# Fitting an antibody to a patch of tyrosines and acids

A loop tyrosine, offering both a ring to pack against and a hydroxyl for hydrogen bonds, sits among acidic side chains on our target, a secreted protein from Gammaproteobacteria. The binder is an antibody Fv. All structures here are modeled, so read every outcome as a prediction rather than a measurement.

Target: MHKLFLLKSIAILLVFSPQSYAHFPLMNCYYEEANVTCQAGYSDGSSAIDYVVKMYDYEDNLIAKATTDKASKATFSHPNQDFYLIFDAGHESPVEVDIVEIKKR

Starting design: VH: EVQLVESGAEVKKPGSSVKVSCKASGYTFNNYAIHWVRQAPGQGLEWMGGIIPIYGRAYYAQKFQGRVTITADESTSTAYMELSSLRSEDTAVYYCARAVRRYKPIYDVWGQGTTVTVSS VL: QSALTQPASVSGSLGQSVTISCTGTSSDVRFGFYVSWYQQHPGKAPNLMIYENNRASGVSNRFSGSKSGNTASLTISGLQAEDEADYYCSSRAGFHRYVFGGGTKLTVL

Backbone model:
Amino acid sequence: MHKLFLLKSIAILLVFSPQSYAHFPLMNCYYEEANVTCQAGYSDGSSAIDYVVKMYDYEDNLIAKATTDKASKATFSHPNQDFYLIFDAGHESPVEVDIVEIKKR
Amino acid sequence: EVQLVESGAEVKKPGSSVKVSCKASGYTFNNYAIHWVRQAPGQGLEWMGGIIPIYGRAYYAQKFQGRVTITADESTSTAYMELSSLRSEDTAVYYCARAVRRYKPIYDVWGQGTTVTVSS
Amino acid sequence: QSALTQPASVSGSLGQSVTISCTGTSSDVRFGFYVSWYQQHPGKAPNLMIYENNRASGVSNRFSGSKSGNTASLTISGLQAEDEADYYCSSRAGFHRYVFGGGTKLTVL
Repeated sequence: MHKLFLLKSIAILLVFSPQSYAHFPLMNCYYEEANVTCQAGYSDGSSAIDYVVKMYDYEDNLIAKATTDKASKATFSHPNQDFYLIFDAGHESPVEVDIVEIKKR
Repeated sequence: EVQLVESGAEVKKPGSSVKVSCKASGYTFNNYAIHWVRQAPGQGLEWMGGIIPIYGRAYYAQKFQGRVTITADESTSTAYMELSSLRSEDTAVYYCARAVRRYKPIYDVWGQGTTVTVSS
Repeated sequence: QSALTQPASVSGSLGQSVTISCTGTSSDVRFGFYVSWYQQHPGKAPNLMIYENNRASGVSNRFSGSKSGNTASLTISGLQAEDEADYYCSSRAGFHRYVFGGGTKLTVL
């Protein structure tokens, strides 16, 4: 008779859990040996496949671009200058990643 | 409960400097940029610069380059703006504002403003 | 000089709608054109109303944002007396560069 109370309590908590995931573009970039790899995606965990990621210098000149693959990754050779990266999903202002945010994996 | 509380009003002489503080509470200070915006009497809002506390990266409007220094102290959750070589046209209300994201011009929380008067 | 152009003033009668424009003087298609809108009453700090066509938390559904090309618009429907204020747009102007429009004074007749 006591096992029924535990099942009811767990079910009530699960039914009334207010889960609402925002859908914002995100990007994380990291060093892989001599390369810069950016994984694009969304705050709800969904993928960003076939999106162009752009690399700019600090004068706002485009210096490279790469398209995200099936793992939502775009890879660049490391330029010999300061840069930042842009992921533009098209419905919000682009995601920026500055060189100072990039760490080894 | 997110708040930005600025330091009190200041009266300064031309040629001096002013340093305004902006104390943050109710959120993780390092995760958001703090920008500085001023407003001269009867005038519009003017962006001065900002800082990303986690990286210690400050950036400035060209107009203020060389006269403004923006810093952050993580241990006290406080940002600072120092403006040097003050002139009468620097008389304004100085606001700090939290950017919703590090690189977005979306200011969801503002300080109350600090009035700086530069008397001749 | 501001890179964002707003009309100096607009007016409308109680219950009507008004639209305030914000035009970039140069469009940089590399970054898109996205603005945020702020309301400022006299003696008060600015208050976020609209960001990238979304309403900020607690903002009335009478306020809406839109854009076309390098022009963003703030529309206020069902004008009320408390809507009388100054309105500013803000945008990214480049790497670590940001800008406000010159501001628009809204008068409610």

Binder residues carry H: or L: for the heavy or light chain, and target residues have no prefix. Numbering is sequential along each chain. Each mutant is built on and compared with the reference, the best design so far.

## The light chain around Asp60

What happens with L:arginine 30 to tyrosine plus L:phenylalanine 95 to tyrosine? The arginine lies against Tyr56 and Asp60, and the phenylalanine against Tyr58, Tyr84 and Asp98.

Result: The predicted effect is negative. The mutant cannot be placed reliably on the target, so no contacts explain the loss, and either substitution could be responsible.

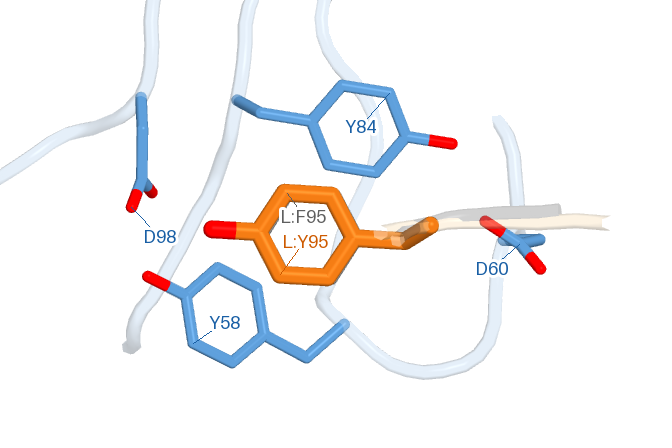
L:phenylalanine 95 to tyrosine, overlaid on the earlier pose near Tyr58, Tyr84 and Asp98, with the old side chain gray, the new one orange and target residues blue. Here and below, any dashes link polar atoms that lie close in one sampled model; the text counts only contacts that most of the models share.

How about L:arginine 30 to aspartate with L:glycine 94 to leucine? The arginine touches Tyr56 and Asp60, while the glycine has no steady partner.

Result: This mutant is predicted to bind much more weakly, and its pose is uncertain. Asp60 may repel the new aspartate, or the loop may need glycine's flexibility.

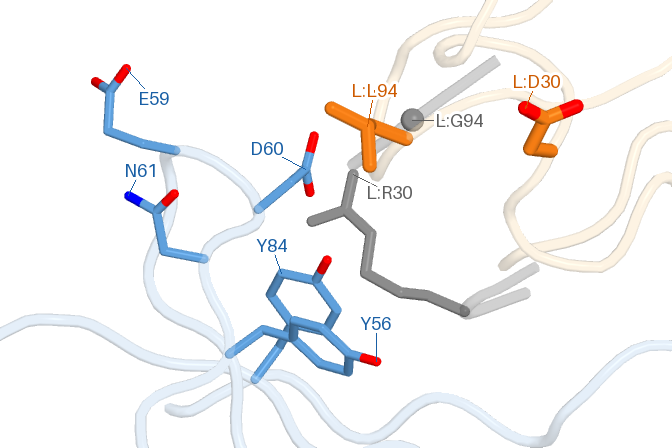
L:arginine 30 to aspartate and L:glycine 94 to leucine, overlaid near Tyr56, Asp60 and Tyr84.

## The Glu92 loop and the Val100 helix

What follows from H:tyrosine 55 to asparagine and H:arginine 101 to lysine? The tyrosine rests on Val100 and Glu101; the arginine touches Phe24 and forms a salt bridge with Glu92.

Result: The pair is predicted to be severely damaging. No dependable pose emerges. Lysine keeps the charge with less reach, and asparagine gives up a broad ring, so both are plausible causes.

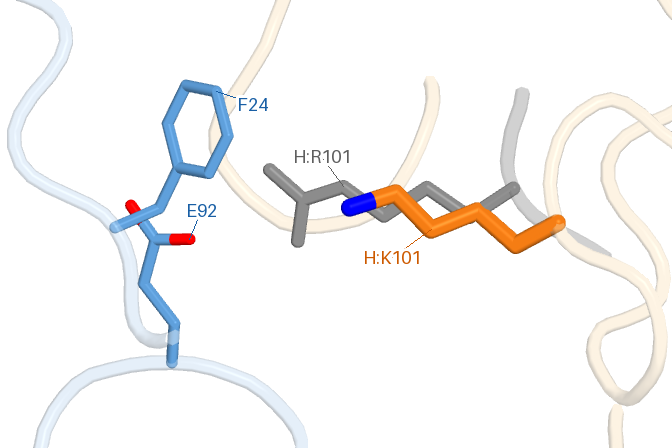
H:arginine 101 to lysine, with Phe24 and Glu92.

What does L:tyrosine 34 to threonine do? This tyrosine sits against Glu92 and Ser93 and hydrogen bonds to the Glu92 backbone.

Result: It is predicted to diminish binding. The new geometry is unresolved, but threonine's hydroxyl probably cannot reach as far as tyrosine's.

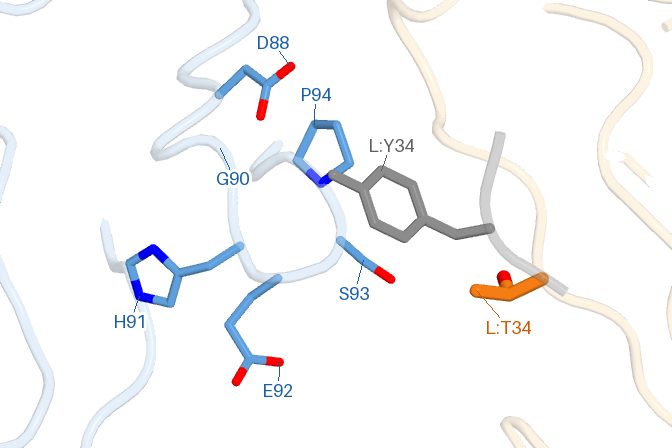
L:tyrosine 34 to threonine, beside Glu92, Ser93 and Pro94.

How does H:arginine 57 to serine fare alongside L:glutamate 52 to asparagine? The arginine pairs with Asp98, hydrogen bonds to Tyr58 and touches Val100. The glutamate hydrogen bonds to Ser93 but lies close to the like charge of Glu92.

Result: The mutant is far less likely to bind, by the model, and has no trustworthy pose. Any relief from repulsion seems outweighed by what the original side chains supplied.

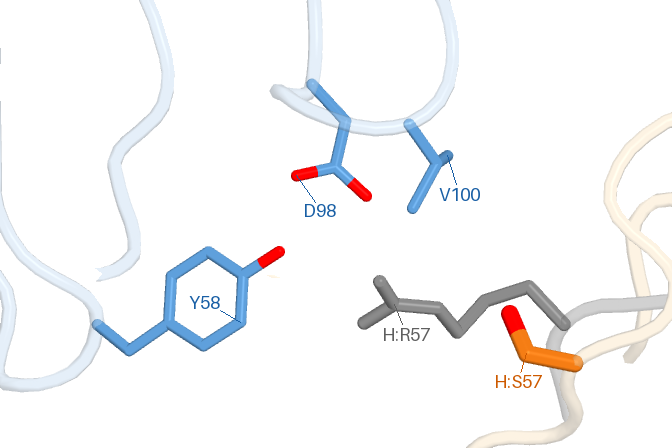
H:arginine 57 to serine, overlaid near Tyr58, Asp98 and Val100.

## From Asp98 across to Pro94

What comes of L:histidine 96 to tyrosine? The histidine only grazes Asp98.

Result: The substitution is predicted to boost binding, and this mutant becomes the reference. L:Tyr96 packs against Tyr58 and Asp98 and hydrogen bonds to the latter, suggesting that the longer side chain spans a gap. The pose also shifts: H:Arg57 trades its salt bridge with Asp98 for one with Asp82, and H:Arg101 leaves Phe24 and Glu92.

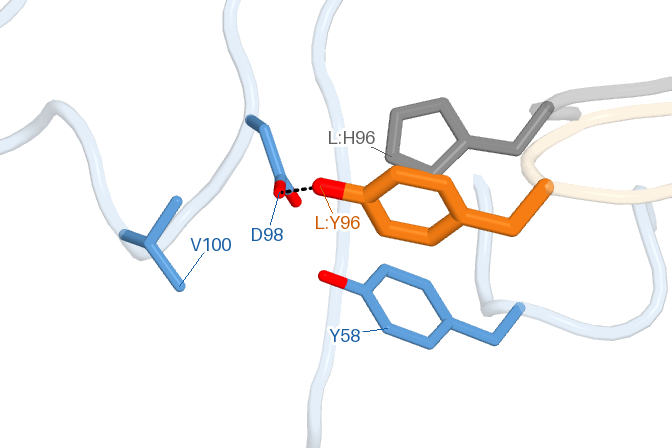
L:histidine 96 to tyrosine, with Tyr58, Asp98 and Val100.

What if H:arginine 57 to serine comes with L:valine 29 to leucine? The arginine now engages Tyr58 and Asp82, while the valine just brushes Pro94.

Result: The predicted effect is strongly negative. In a shifted pose, serine holds no steady contact and leucine scarcely reaches Asp88. Both mutants with this serine fare badly, which casts suspicion on it without isolating it.

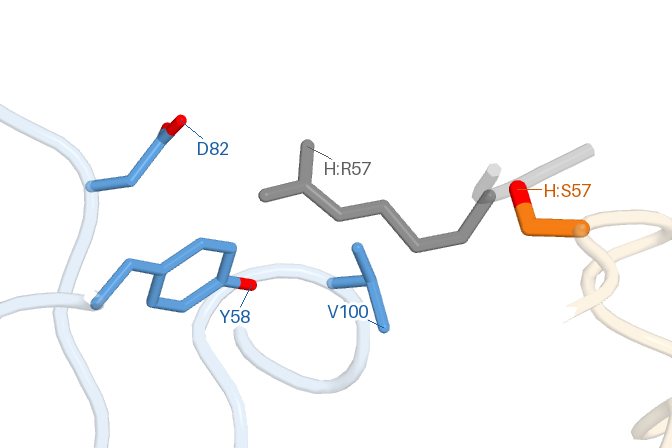
H:arginine 57 to serine, with Tyr58, Asp82 and Val100.

What about H:arginine 102 to glutamine together with L:valine 29 to arginine? The old arginine forms a salt bridge with Glu101, and the valine has only its faint contact with Pro94.

Result: This mutant is predicted to bind more tightly, and both substitutions enter the reference. H:Gln102 has no steady partner, but L:Arg29 forms a salt bridge with Asp88 and hydrogen bonds to the backbone of Gly90 and Glu92. A long, positive hydrogen bond donor suits this acidic loop and probably supplies the gain, though neither substitution is tested alone.

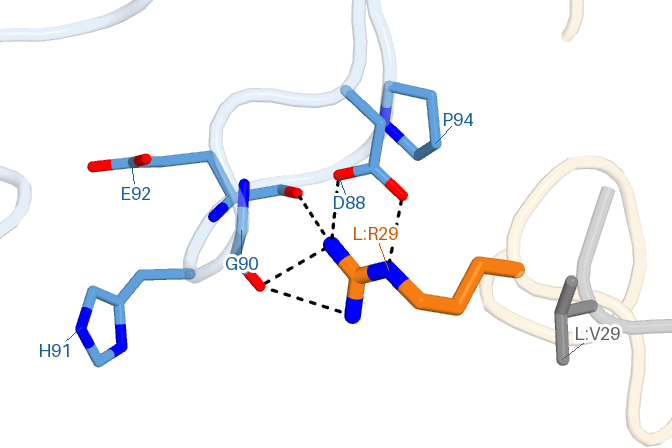
L:valine 29 to arginine, with Asp88, Gly90 and Glu92.

## Around Tyr58 and Tyr84

Where do H:tyrosine 55 to leucine and H:arginine 57 to glutamine lead? Both old residues touch Val100; the tyrosine also meets Glu101, and the arginine pairs with Asp82.

Result: Binding is predicted to diminish sharply, and the model settles on no reliable arrangement. Losing a ring and a positive charge together may loosen the heavy chain's hold.

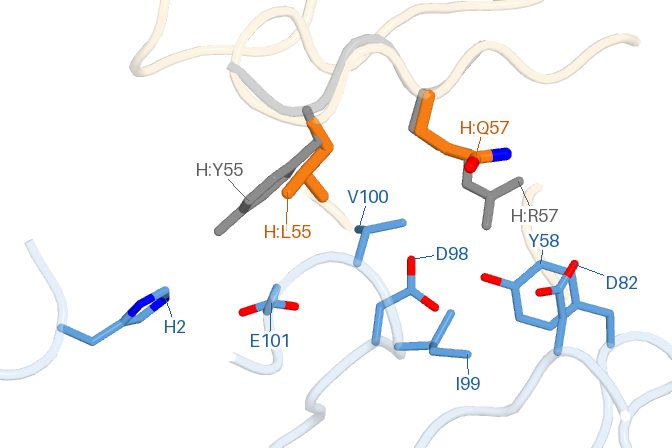
H:tyrosine 55 to leucine and H:arginine 57 to glutamine, overlaid near Tyr58, Asp82, Val100 and Glu101.

How does L:phenylalanine 95 to leucine play out? The phenylalanine contacts Tyr58, Tyr84, Glu96 and Asp98, and its backbone hydrogen bonds to Asp60.

Result: This substitution alone is predicted to be highly damaging. Leucine keeps Tyr58 and Tyr84 but loses the other partners, and L:Arg29 no longer packs against Asp88 and Gly90. Being hydrophobic is apparently not enough here; the broad, flat ring seems to matter.

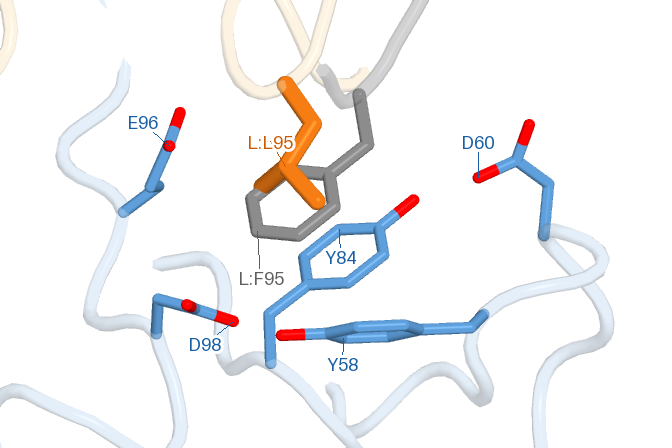
L:phenylalanine 95 to leucine, with Tyr58, Tyr84, Glu96 and Asp98.

And if L:tyrosine 34 to lysine accompanies L:phenylalanine 95 to leucine? The tyrosine now only skims Ser93 and Pro94, while the phenylalanine has the contacts just described.

Result: The mutant is predicted to bind far more weakly, with its placement in doubt. Leucine alone already causes a large loss, and the lysine does not rescue it.

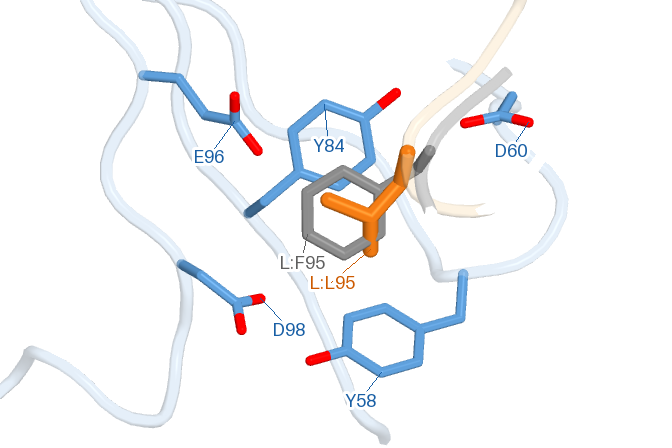
L:phenylalanine 95 to leucine, beside Tyr58, Asp60 and Tyr84.

What is the effect of H:tyrosine 55 to leucine with L:phenylalanine 33 to tyrosine? The old tyrosine lies on Val100 and Glu101, and the phenylalanine on Ser93.

Result: The predicted effect is negative. L:Tyr33 still meets Ser93, whereas H:Leu55 keeps Val100 but loses Glu101. Reduced coverage of the helix may explain the decline, despite new contacts from H:Tyr59 to Tyr58 and Asp82.

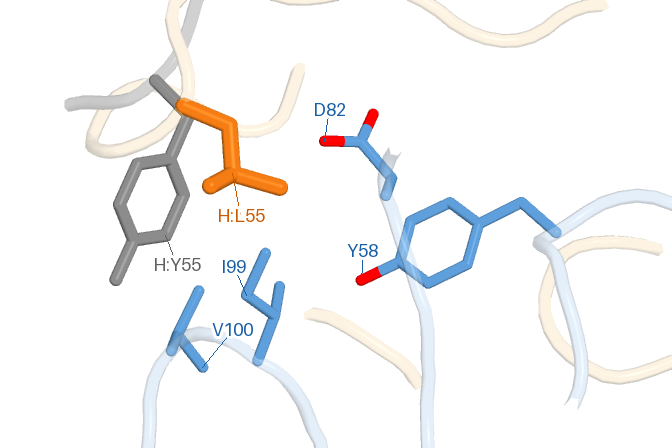
H:tyrosine 55 to leucine near Tyr58, Asp82 and Val100, with the old binder laid onto the new pose.

## The aspartates and Ser93

What happens with L:arginine 29 to threonine and L:arginine 97 to glycine? These arginines form salt bridges with Asp88 and Asp60, respectively.

Result: By the model, this mutant is much less likely to bind. Neither replacement keeps a steady contact, and the pose moves. Lost charge pairing is the likely cause, though each position's share is unknown.

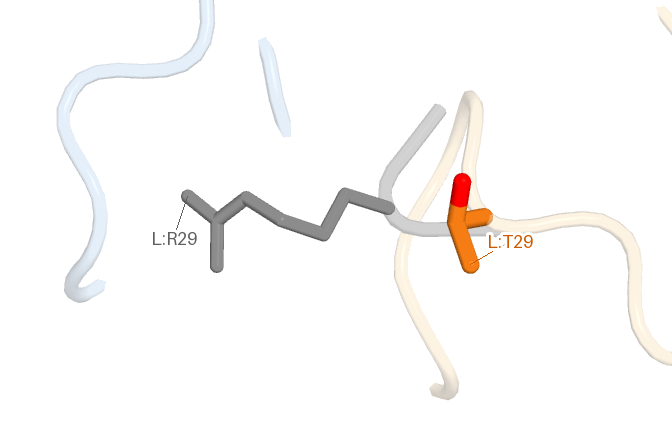
L:arginine 29 to threonine, with the old binder laid onto the new pose.

How about L:arginine 30 to serine plus L:phenylalanine 95 to isoleucine? The arginine lies along Tyr56 and Ile86 and hydrogen bonds to Tyr84 and the Asp60 backbone. The phenylalanine spans Tyr58, Tyr84, Glu96 and Asp98.

Result: The combination is predicted to be very damaging. Serine retains Tyr56 and Tyr84, isoleucine retains Tyr58 and Tyr84, and the shifted pose separates L:Arg29 from Asp88. Isoleucine appears to share leucine's shortcoming, although the serine may contribute too.

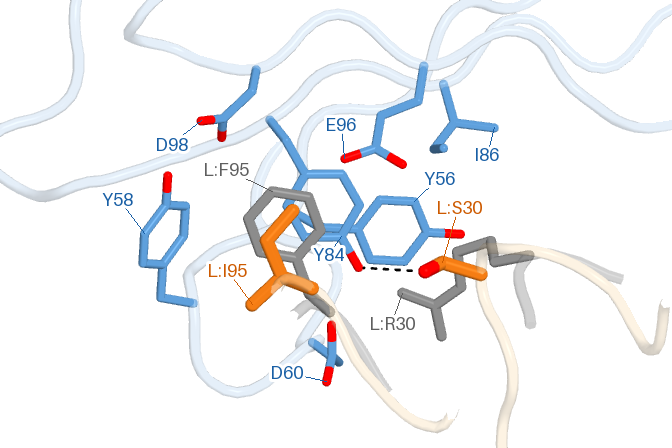
L:arginine 30 to serine and L:phenylalanine 95 to isoleucine, with Tyr56, Tyr58, Asp60 and Tyr84.

What does L:phenylalanine 33 to tyrosine do by itself? The phenylalanine rests on Ser93.

Result: It is predicted to be tolerated, with essentially no change, so the reference stays. The tyrosine has no steady contact, and a shift in pose exchanges some interactions for others. This points to H:Leu55 as the liability when the two were paired earlier.

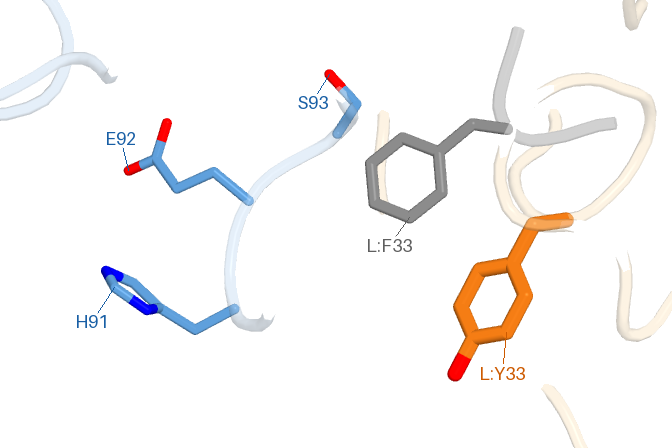
L:phenylalanine 33 to tyrosine, with His91, Glu92 and Ser93.

What comes of H:arginine 57 to lysine with L:phenylalanine 33 to leucine? The arginine pairs with Asp82 and touches Val100, and the phenylalanine meets Ser93.

Result: The pair is predicted to be advantageous and joins the reference. H:Lys57 lies against Tyr58 and Val100 without a salt bridge, while L:Leu33 only grazes Ser93 and Pro94. These contacts do not explain the gain, and neither substitution can be credited alone.

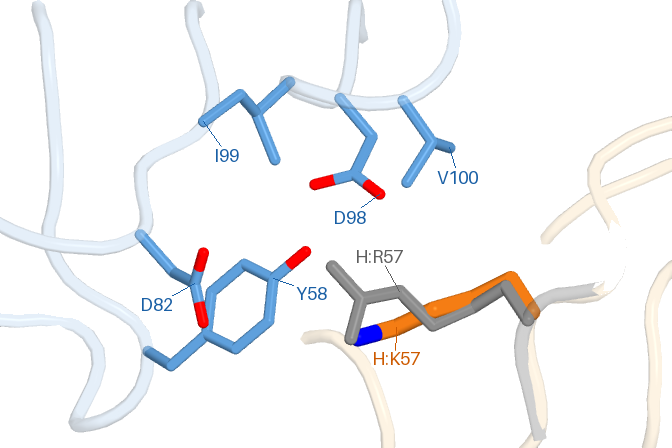
H:arginine 57 to lysine, with Tyr58, Asp82 and Val100.

## The whole interface

That last reference is the best design overall, predicted to bind far more tightly than the start and with a confidently modeled interface. It carries the new residues H:Lys57, H:Gln102, L:Arg29, L:Leu33 and L:Tyr96.

Final design: VH: EVQLVESGAEVKKPGSSVKVSCKASGYTFNNYAIHWVRQAPGQGLEWMGGIIPIYGKAYYAQKFQGRVTITADESTSTAYMELSSLRSEDTAVYYCARAVRQYKPIYDVWGQGTTVTVSS VL: QSALTQPASVSGSLGQSVTISCTGTSSDRRFGLYVSWYQQHPGKAPNLMIYENNRASGVSNRFSGSKSGNTASLTISGLQAEDEADYYCSSRAGFYRYVFGGGTKLTVL

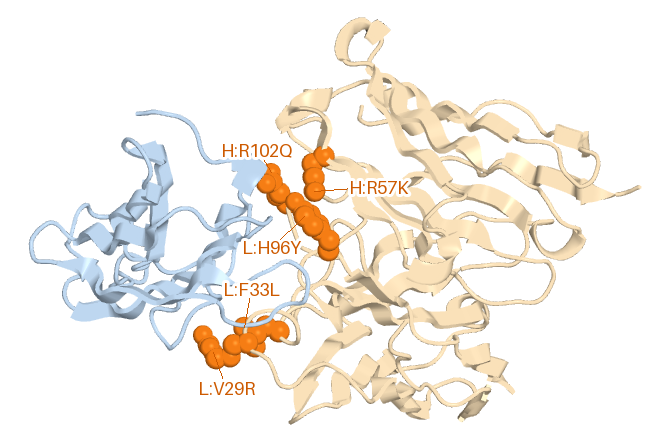
The final complex, with the target pale blue, the binder pale orange and side chains that differ from the start as orange spheres.

The predictions favor aromatic rings around Tyr58, Tyr84 and Asp98: phenylalanine at L:95 for broad packing, and tyrosine at L:96 to add a hydrogen bond. H:Tyr55 covers the Val100 helix, joined at Glu101 by H:Tyr103, which is never varied.

They also favor long, positive side chains around those rings. L:Arg29 pairs with Asp88, L:Arg97 with Asp60 and the untested L:Arg92 with Glu96, while L:Arg30 combines packing with hydrogen bonds. At H:57, arginine or lysine fits, whereas every mutant with serine or glutamine fares badly, always alongside another substitution. Some positions are more forgiving: L:33 accepts different side chains, and H:102 gives up its salt bridge in an improved mutant.

On this evidence, avoid branched aliphatic residues at L:95, smaller replacements for H:Tyr55 or L:Tyr34, and short neutral or acidic residues in place of the arginines facing Asp60 and Asp88.